# Tuning a nanobody against a bacterial CBS domain protein

The target is a bacterial CBS domain-containing protein, possibly a single domain of it.

Target sequence: MPKVRDLMTRRVECIGADETLEVAARRLRDLDVGALPVLAPDGDLAGMLTDRDIVIRGIAEGSDARSERVGAIAARPPVTIDPEATIENAIALMEGRRVRRLPVIQEGRLVGILAQADVARYYATYRVGELIAFISQ

Starting nanobody: DVQLQESGGGLVQAGGSLRLSCAASGSILDLILIGWWRQAPGKEREFVARIINGTQIGLADSVKGRFTISIDSAENTLALQMNRLKPEDTAVYYCFALLPDRYWGQGTQVTVSS

Predicted starting complex, target first:
Amino acid sequence: MPKVRDLMTRRVECIGADETLEVAARRLRDLDVGALPVLAPDGDLAGMLTDRDIVIRGIAEGSDARSERVGAIAARPPVTIDPEATIENAIALMEGRRVRRLPVIQEGRLVGILAQADVARYYATYRVGELIAFISQ
Amino acid sequence: DVQLQESGGGLVQAGGSLRLSCAASGSILDLILIGWWRQAPGKEREFVARIINGTQIGLADSVKGRFTISIDSAENTLALQMNRLKPEDTAVYYCFALLPDRYWGQGTQVTVSS
Repeated sequence: MPKVRDLMTRRVECIGADETLEVAARRLRDLDVGALPVLAPDGDLAGMLTDRDIVIRGIAEGSDARSERVGAIAARPPVTIDPEATIENAIALMEGRRVRRLPVIQEGRLVGILAQADVARYYATYRVGELIAFISQ
Repeated sequence: DVQLQESGGGLVQAGGSLRLSCAASGSILDLILIGWWRQAPGKEREFVARIINGTQIGLADSVKGRFTISIDSAENTLALQMNRLKPEDTAVYYCFALLPDRYWGQGTQVTVSS
């Protein structure tokens, strides 16, 4: 049974709390992700910014994306998970908290990020391999 | 472990310039964050400048317009160019890295005389 650490992405792409919403939107687009961990200037995990946050908390509230800062609208505190947690726990947390990406924290350290797509890709791969073995009988 | 070694500190007259360098044992571009903090006598360590994921530059308000931070990927070093130095810039300057543990260099003294 896989753990969060087995499926997580270890190279964590982040966005600084002092960046503008415009810069953040470009990073989300360029990385093809719906959310990024937000770092305070000192490197602490300050929150999680979603593309929906930019729309709902930024644009819809009349913010200028060229001047409004990520830190002003990012969710706080972020929903996180331990690398030793089971994938079932991660799925339950994503569903219960309505999040698709979880920063993975171990002893206060941002060690990875787990996306719903990572979990889905694992299960699709496992089921495909299982089907191929059955057909080849 | 990331090992960090600062260099380039020294004594300089107000209005002068210094360039600090930080050599890292692993690839700087793989770090979540690399940057500079400083600590003046009797004060807490304070943020100066950092780079997130090799591209996102941030500077403390007190140094904007005077300091520039950059990575030399060929030499695998972080640089801090300090211009128009003031006596209040006097401090020990520390290189700092996040991956995902926090690593500090030993520090280099910068002294700005009036």

The site consisted mostly of loops and strands, including the target's V12 to E19, L39 to D44 and R109 to V111, with R27 on a helix. Residues are numbered sequentially along each chain, not by an antibody scheme. All structures and binding outcomes here were computed, not measured.

## Step 1: R to V at position 50

With this CDR2 swap, predicted binding appeared diminished. R50 had formed a salt bridge with the target's D18, which valine cannot do. The binder adopted a different pose, with V50 only grazing the target's I132, so the bridge may have helped position it.

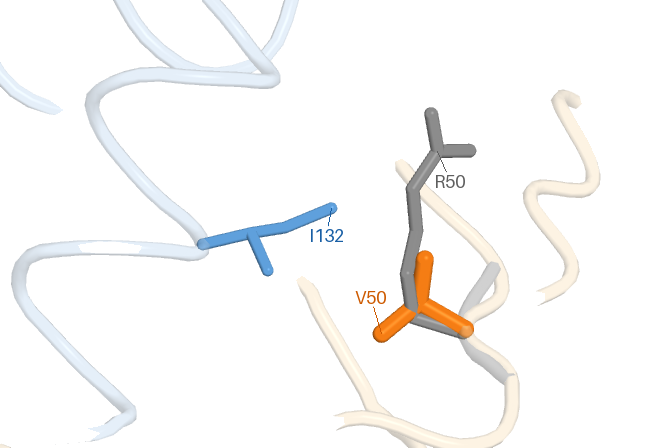
R to V at position 50 near the target's I132, with the old binder laid onto the new pose (old side chain gray, new orange, target residues blue). These views use one predicted model apiece and draw its polar contacts as dashes; the text goes by what most predictions agree on, which may be fewer bonds.

## Step 2: R to K at position 102

For this CDR3 swap, the computed verdict was favorable, and K102 was carried forward. Like arginine, lysine hydrogen-bonded to the backbone of the target's D42 and formed a salt bridge with its D44. These matching contacts did not explain the gain.

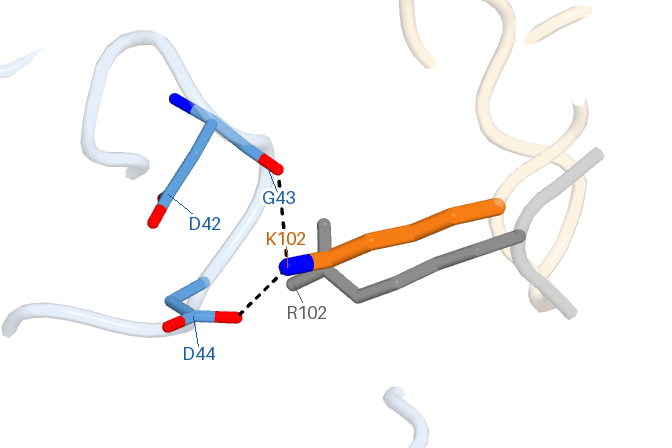
R to K at position 102, beside the target's D42, G43 and D44.

## Step 3: P to G at position 100

This CDR3 variant was predicted to bind about equally well, so proline stayed. P100 had rested against the target's V111, while glycine only brushed its R109 and L110. The proline contact apparently contributed little.

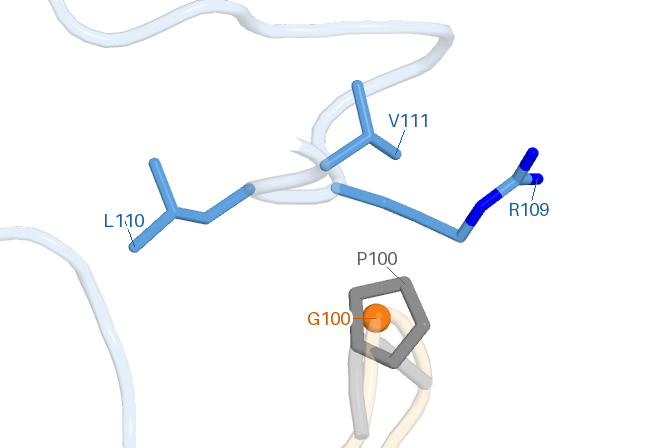
P to G at position 100, beside the target's R109, L110 and V111.

## Step 4: D to G at position 101

Grafting this CDR3 swap onto the best design so far greatly loosened its predicted grip. The salt bridge from D101 to the target's R109 gave way to a faint touch. The binder's I32 gained contact with the target's V12, but that apparently could not replace the charge pair.

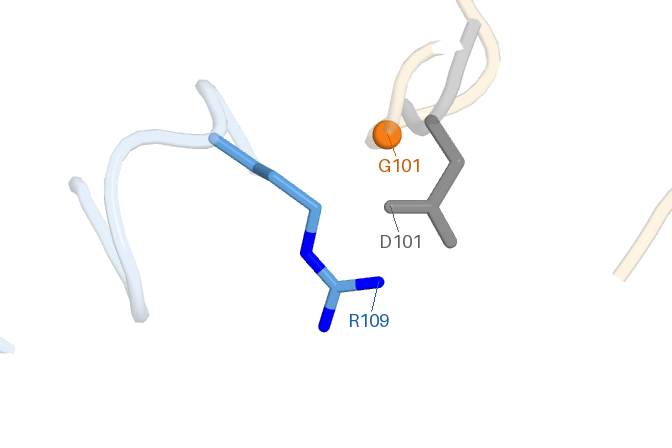
D to G at position 101, beside the target's R109.

## Step 5: R to K at position 50

This swap made the binder far less sticky in the model. R50 had been bridging the target's D18 and E19, whereas the lysine variant could not be placed reliably. Positive charge alone seemed insufficient; arginine's reach and broad, hydrogen-bonding tip may have mattered.

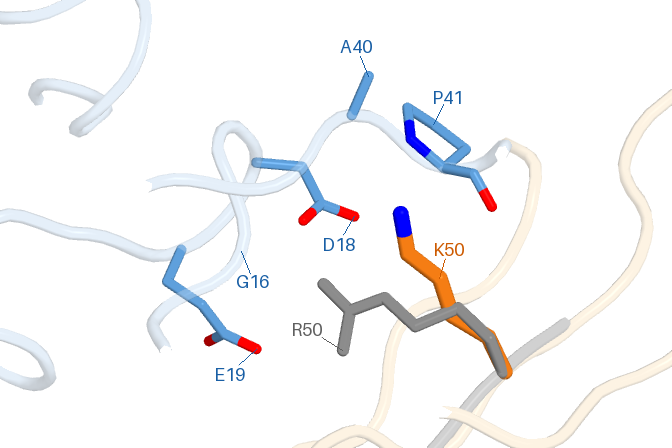
R to K at position 50, with the variant laid onto the earlier pose near the target's D18 and E19.

## Step 6: P to A at position 100

With alanine here, predicted binding appeared essentially unaffected, and proline again stayed. Its contact with the target's V111 became light touches on R109, L110 and V111. As with glycine, the site seemed to tolerate a smaller residue.

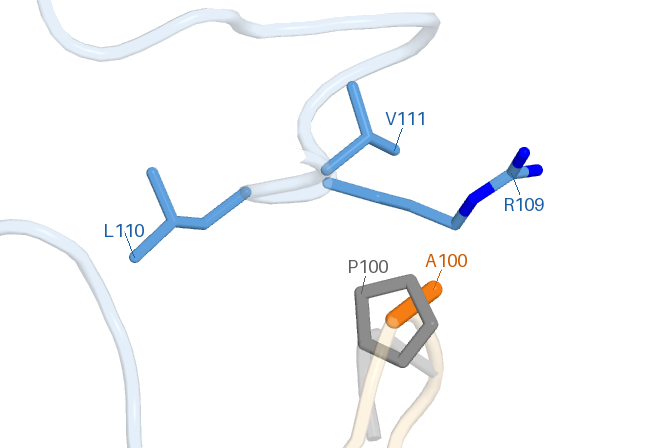
P to A at position 100, beside the target's R109, L110 and V111.

## Step 7: F to E at position 96

The computed verdict on this CDR3 swap was strongly unfavorable. F96 had lain against the target's D42, but glutamate hardly reached P41 or D42. Losing the ring's fit probably hurt, and a negative charge near an aspartate may have added to the cost.

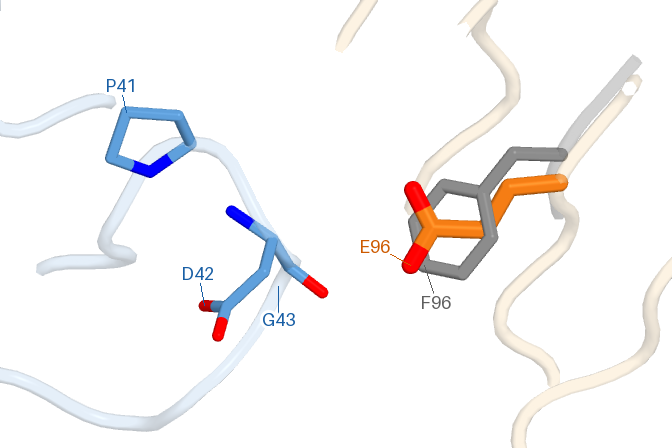
F to E at position 96, beside the target's P41, D42 and G43.

## Step 8: D to R at position 101

This variant was predicted to bind far worse. D101 had paired with the target's R109; with arginine, no dependable pose emerged. Like charges may have repelled, although the glycine swap suggested that losing the acid was already costly.

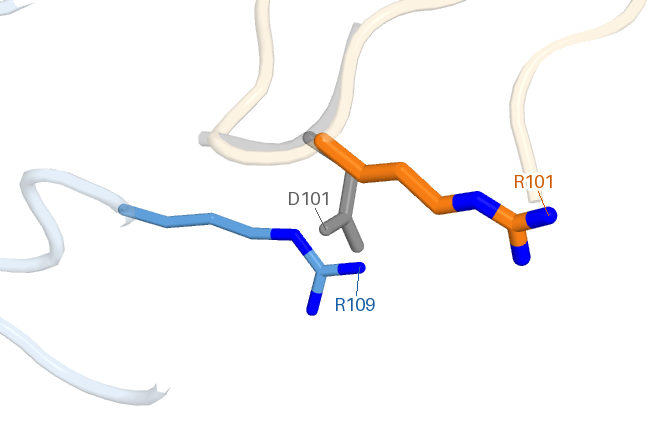
D to R at position 101, beside the target's R109.

## Step 9: G to A at position 58

Adding this CDR2 swap to the best design so far loosened its predicted grip. G58 had just skimmed the target's D18, and alanine made no lasting contact. So faint a contact explained little, but glycine may have allowed a backbone shape that alanine disfavored.

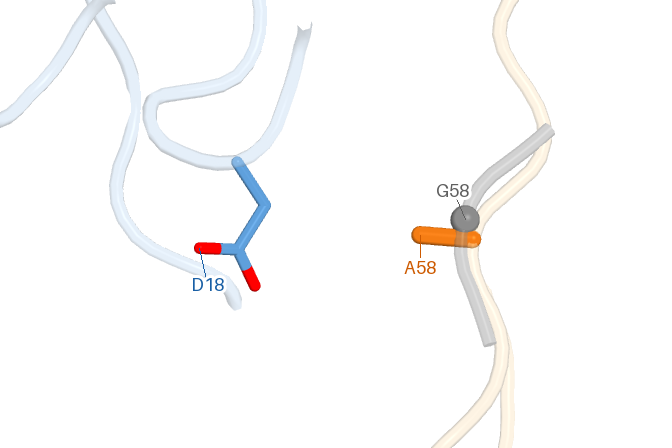
G to A at position 58, near the target's D18.

## Step 10: Q to L at position 56

This CDR2 swap made the binder stickier in the model, and L56 joined K102. Glutamine had hydrogen-bonded to the backbone of the target's C14 and G16 while leaning on its I15 and R27. Leucine kept only the I15 and R27 contacts. Those hydrogen bonds were apparently dispensable, perhaps because leucine fitted the neighboring surface better.

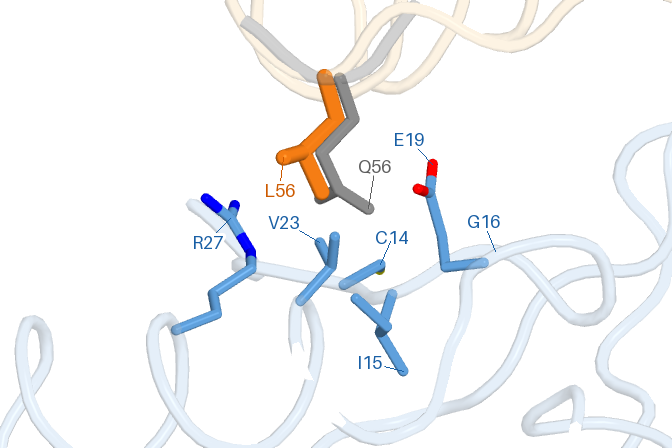
Q to L at position 56, among the target's C14, I15, G16 and R27.

## Step 11: L to N at position 56

With asparagine here, predicted binding appeared about the same, so leucine stayed. Contacts with the target's I15 and R27 were traded for a hydrogen bond to its E19. A nonpolar side chain thus seemed optional. Leucine and asparagine are both shorter than glutamine, so length may have mattered more than polarity.

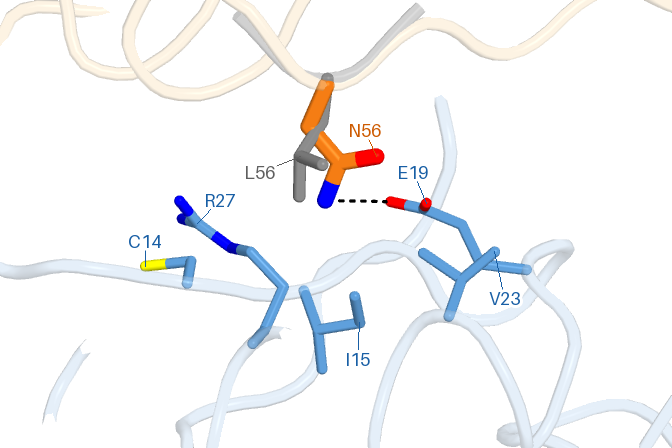
L to N at position 56, among the target's I15, E19 and R27.

## Step 12: R to I at position 50

For this swap, the computed verdict was strongly unfavorable. In the best design so far, R50 had formed a salt bridge with the target's E19; with isoleucine, the model found no convincing arrangement. Like valine, it offered this acidic patch no charged partner.

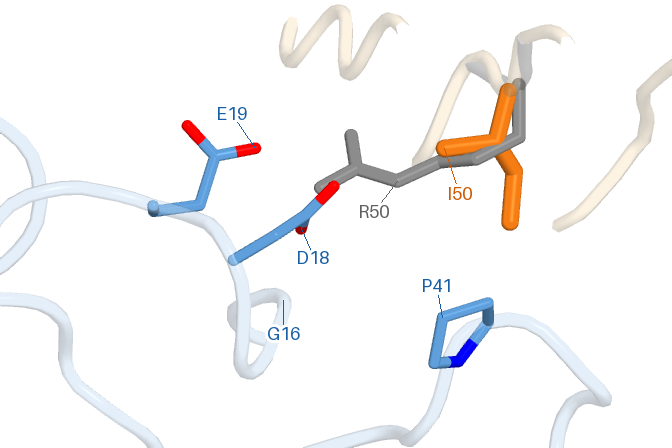
R to I at position 50, with the variant laid onto the earlier pose near the target's D18 and E19.

## Step 13: L to M at position 33

This CDR1 variant was predicted to bind better, and M33 was kept alongside L56 and K102. Leucine had only grazed the target's L39, A40 and P41, whereas methionine settled against its L39 and G43. The longer, flexible, unbranched chain probably reached surface that leucine could not.

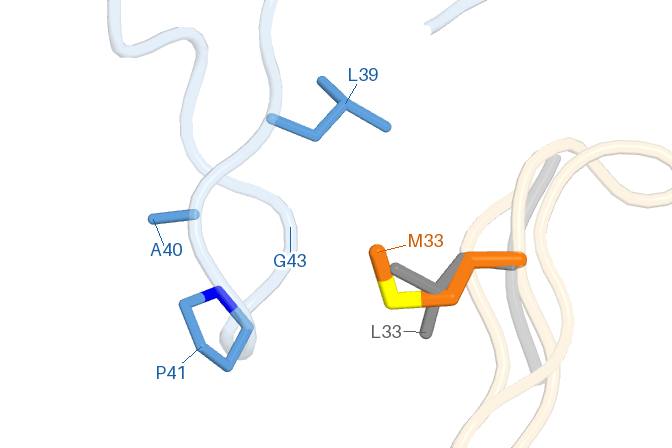
L to M at position 33, beside the target's L39, A40, P41 and G43.

## Step 14: K to G at position 102

Grafting this swap onto the best design so far sharply weakened its predicted grip. K102 had engaged the backbone of the target's D42 and the charge of its D44, and the glycine variant had no trustworthy pose. This acidic loop seemed to need a long, positive side chain, which both lysine and arginine supplied.

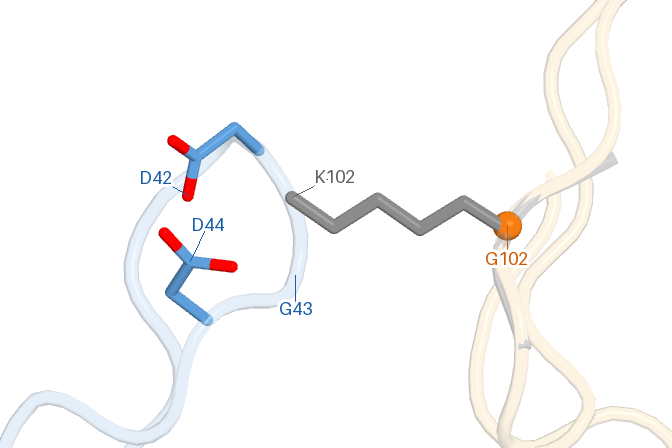
K to G at position 102, with the target's D42, G43 and D44.

## Step 15: F to Y at position 96

This swap left the binder less sticky in the model. Phenylalanine's contact with the target's D42 disappeared, and tyrosine merely brushed its P41. The added hydroxyl may have displaced the ring. As with glutamate, a more polar residue failed to preserve the fit.

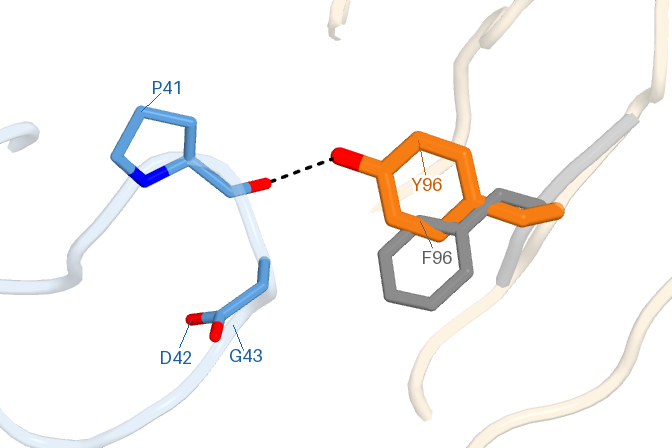
F to Y at position 96, beside the target's P41, D42 and G43.

## Step 16: M to W at position 33

With tryptophan here, predicted binding appeared greatly diminished. It retained methionine's contact with the target's L39 but lost the one with G43. The rigid double ring was probably too bulky for a space that suited a slender chain.

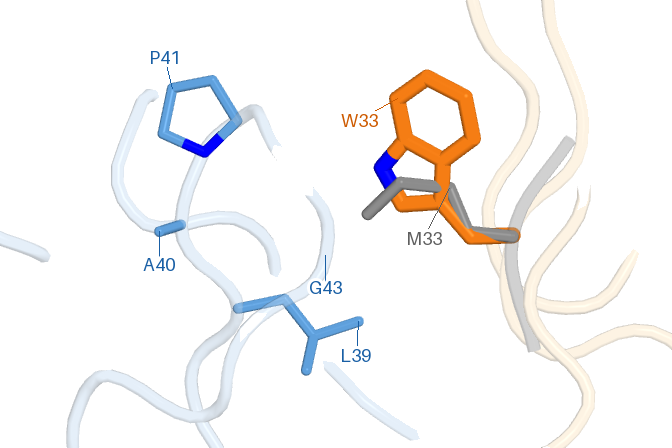
M to W at position 33, beside the target's L39, A40, P41 and G43.

## Step 17: N to D at position 53

The computed verdict on this CDR2 swap was unfavorable. N53 had hydrogen-bonded to the backbone of the target's V12 and C14 and to its R27, while touching E13. Aspartate kept the C14 bond and E13 contact and formed a salt bridge with R27, but lost the V12 bond. The binder's M33 also lost contact with the target's G43. Aspartate lacks asparagine's hydrogen-bond donor and brought a negative charge near E13, which may have outweighed the new bridge.

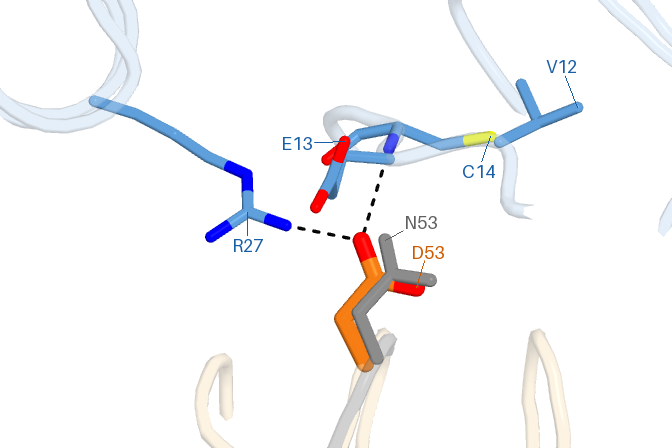
N to D at position 53, among the target's V12, E13, C14 and R27.

## The resulting design

The best design overall carried L to M at position 33, Q to L at position 56 and R to K at position 102. It was predicted to bind far better than the starting nanobody, with a confidently modelled interface.

Final sequence: DVQLQESGGGLVQAGGSLRLSCAASGSILDLIMIGWWRQAPGKEREFVARIINGTLIGLADSVKGRFTISIDSAENTLALQMNRLKPEDTAVYYCFALLPDKYWGQGTQVTVSS

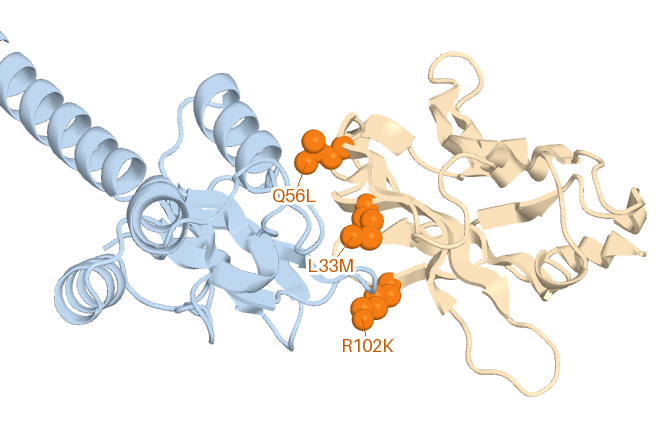
The final complex, with the target pale blue, the binder pale orange and the side chains that differ from the start as orange spheres.

## What this target wants from a binder

The predictions favored well-placed charge partners: arginine at binder position 50 for the target's D18 and E19, aspartate at 101 for its R109, and lysine, ahead of arginine, at 102 for its D42 backbone and D44. They also favored neutral asparagine at 53, bonding to the backbone of the target's V12 and C14.

Nonpolar contacts appeared to depend on shape, with slender methionine at 33 against the target's L39 and G43, and phenylalanine at 96 against its D42. Position 56 accepted leucine or asparagine, position 100 tolerated proline, alanine or glycine, and position 58 preferred glycine to alanine. The binder's W37, F47, I52 and L98 also contacted the target, and its K64 lay near the target's like-charged R69, but none of these was varied.

The predictions argued against removing or reversing the paired charges, and against lysine at 50, tryptophan at 33, glutamate or tyrosine at 96, and aspartate at 53, even though that last swap added a salt bridge.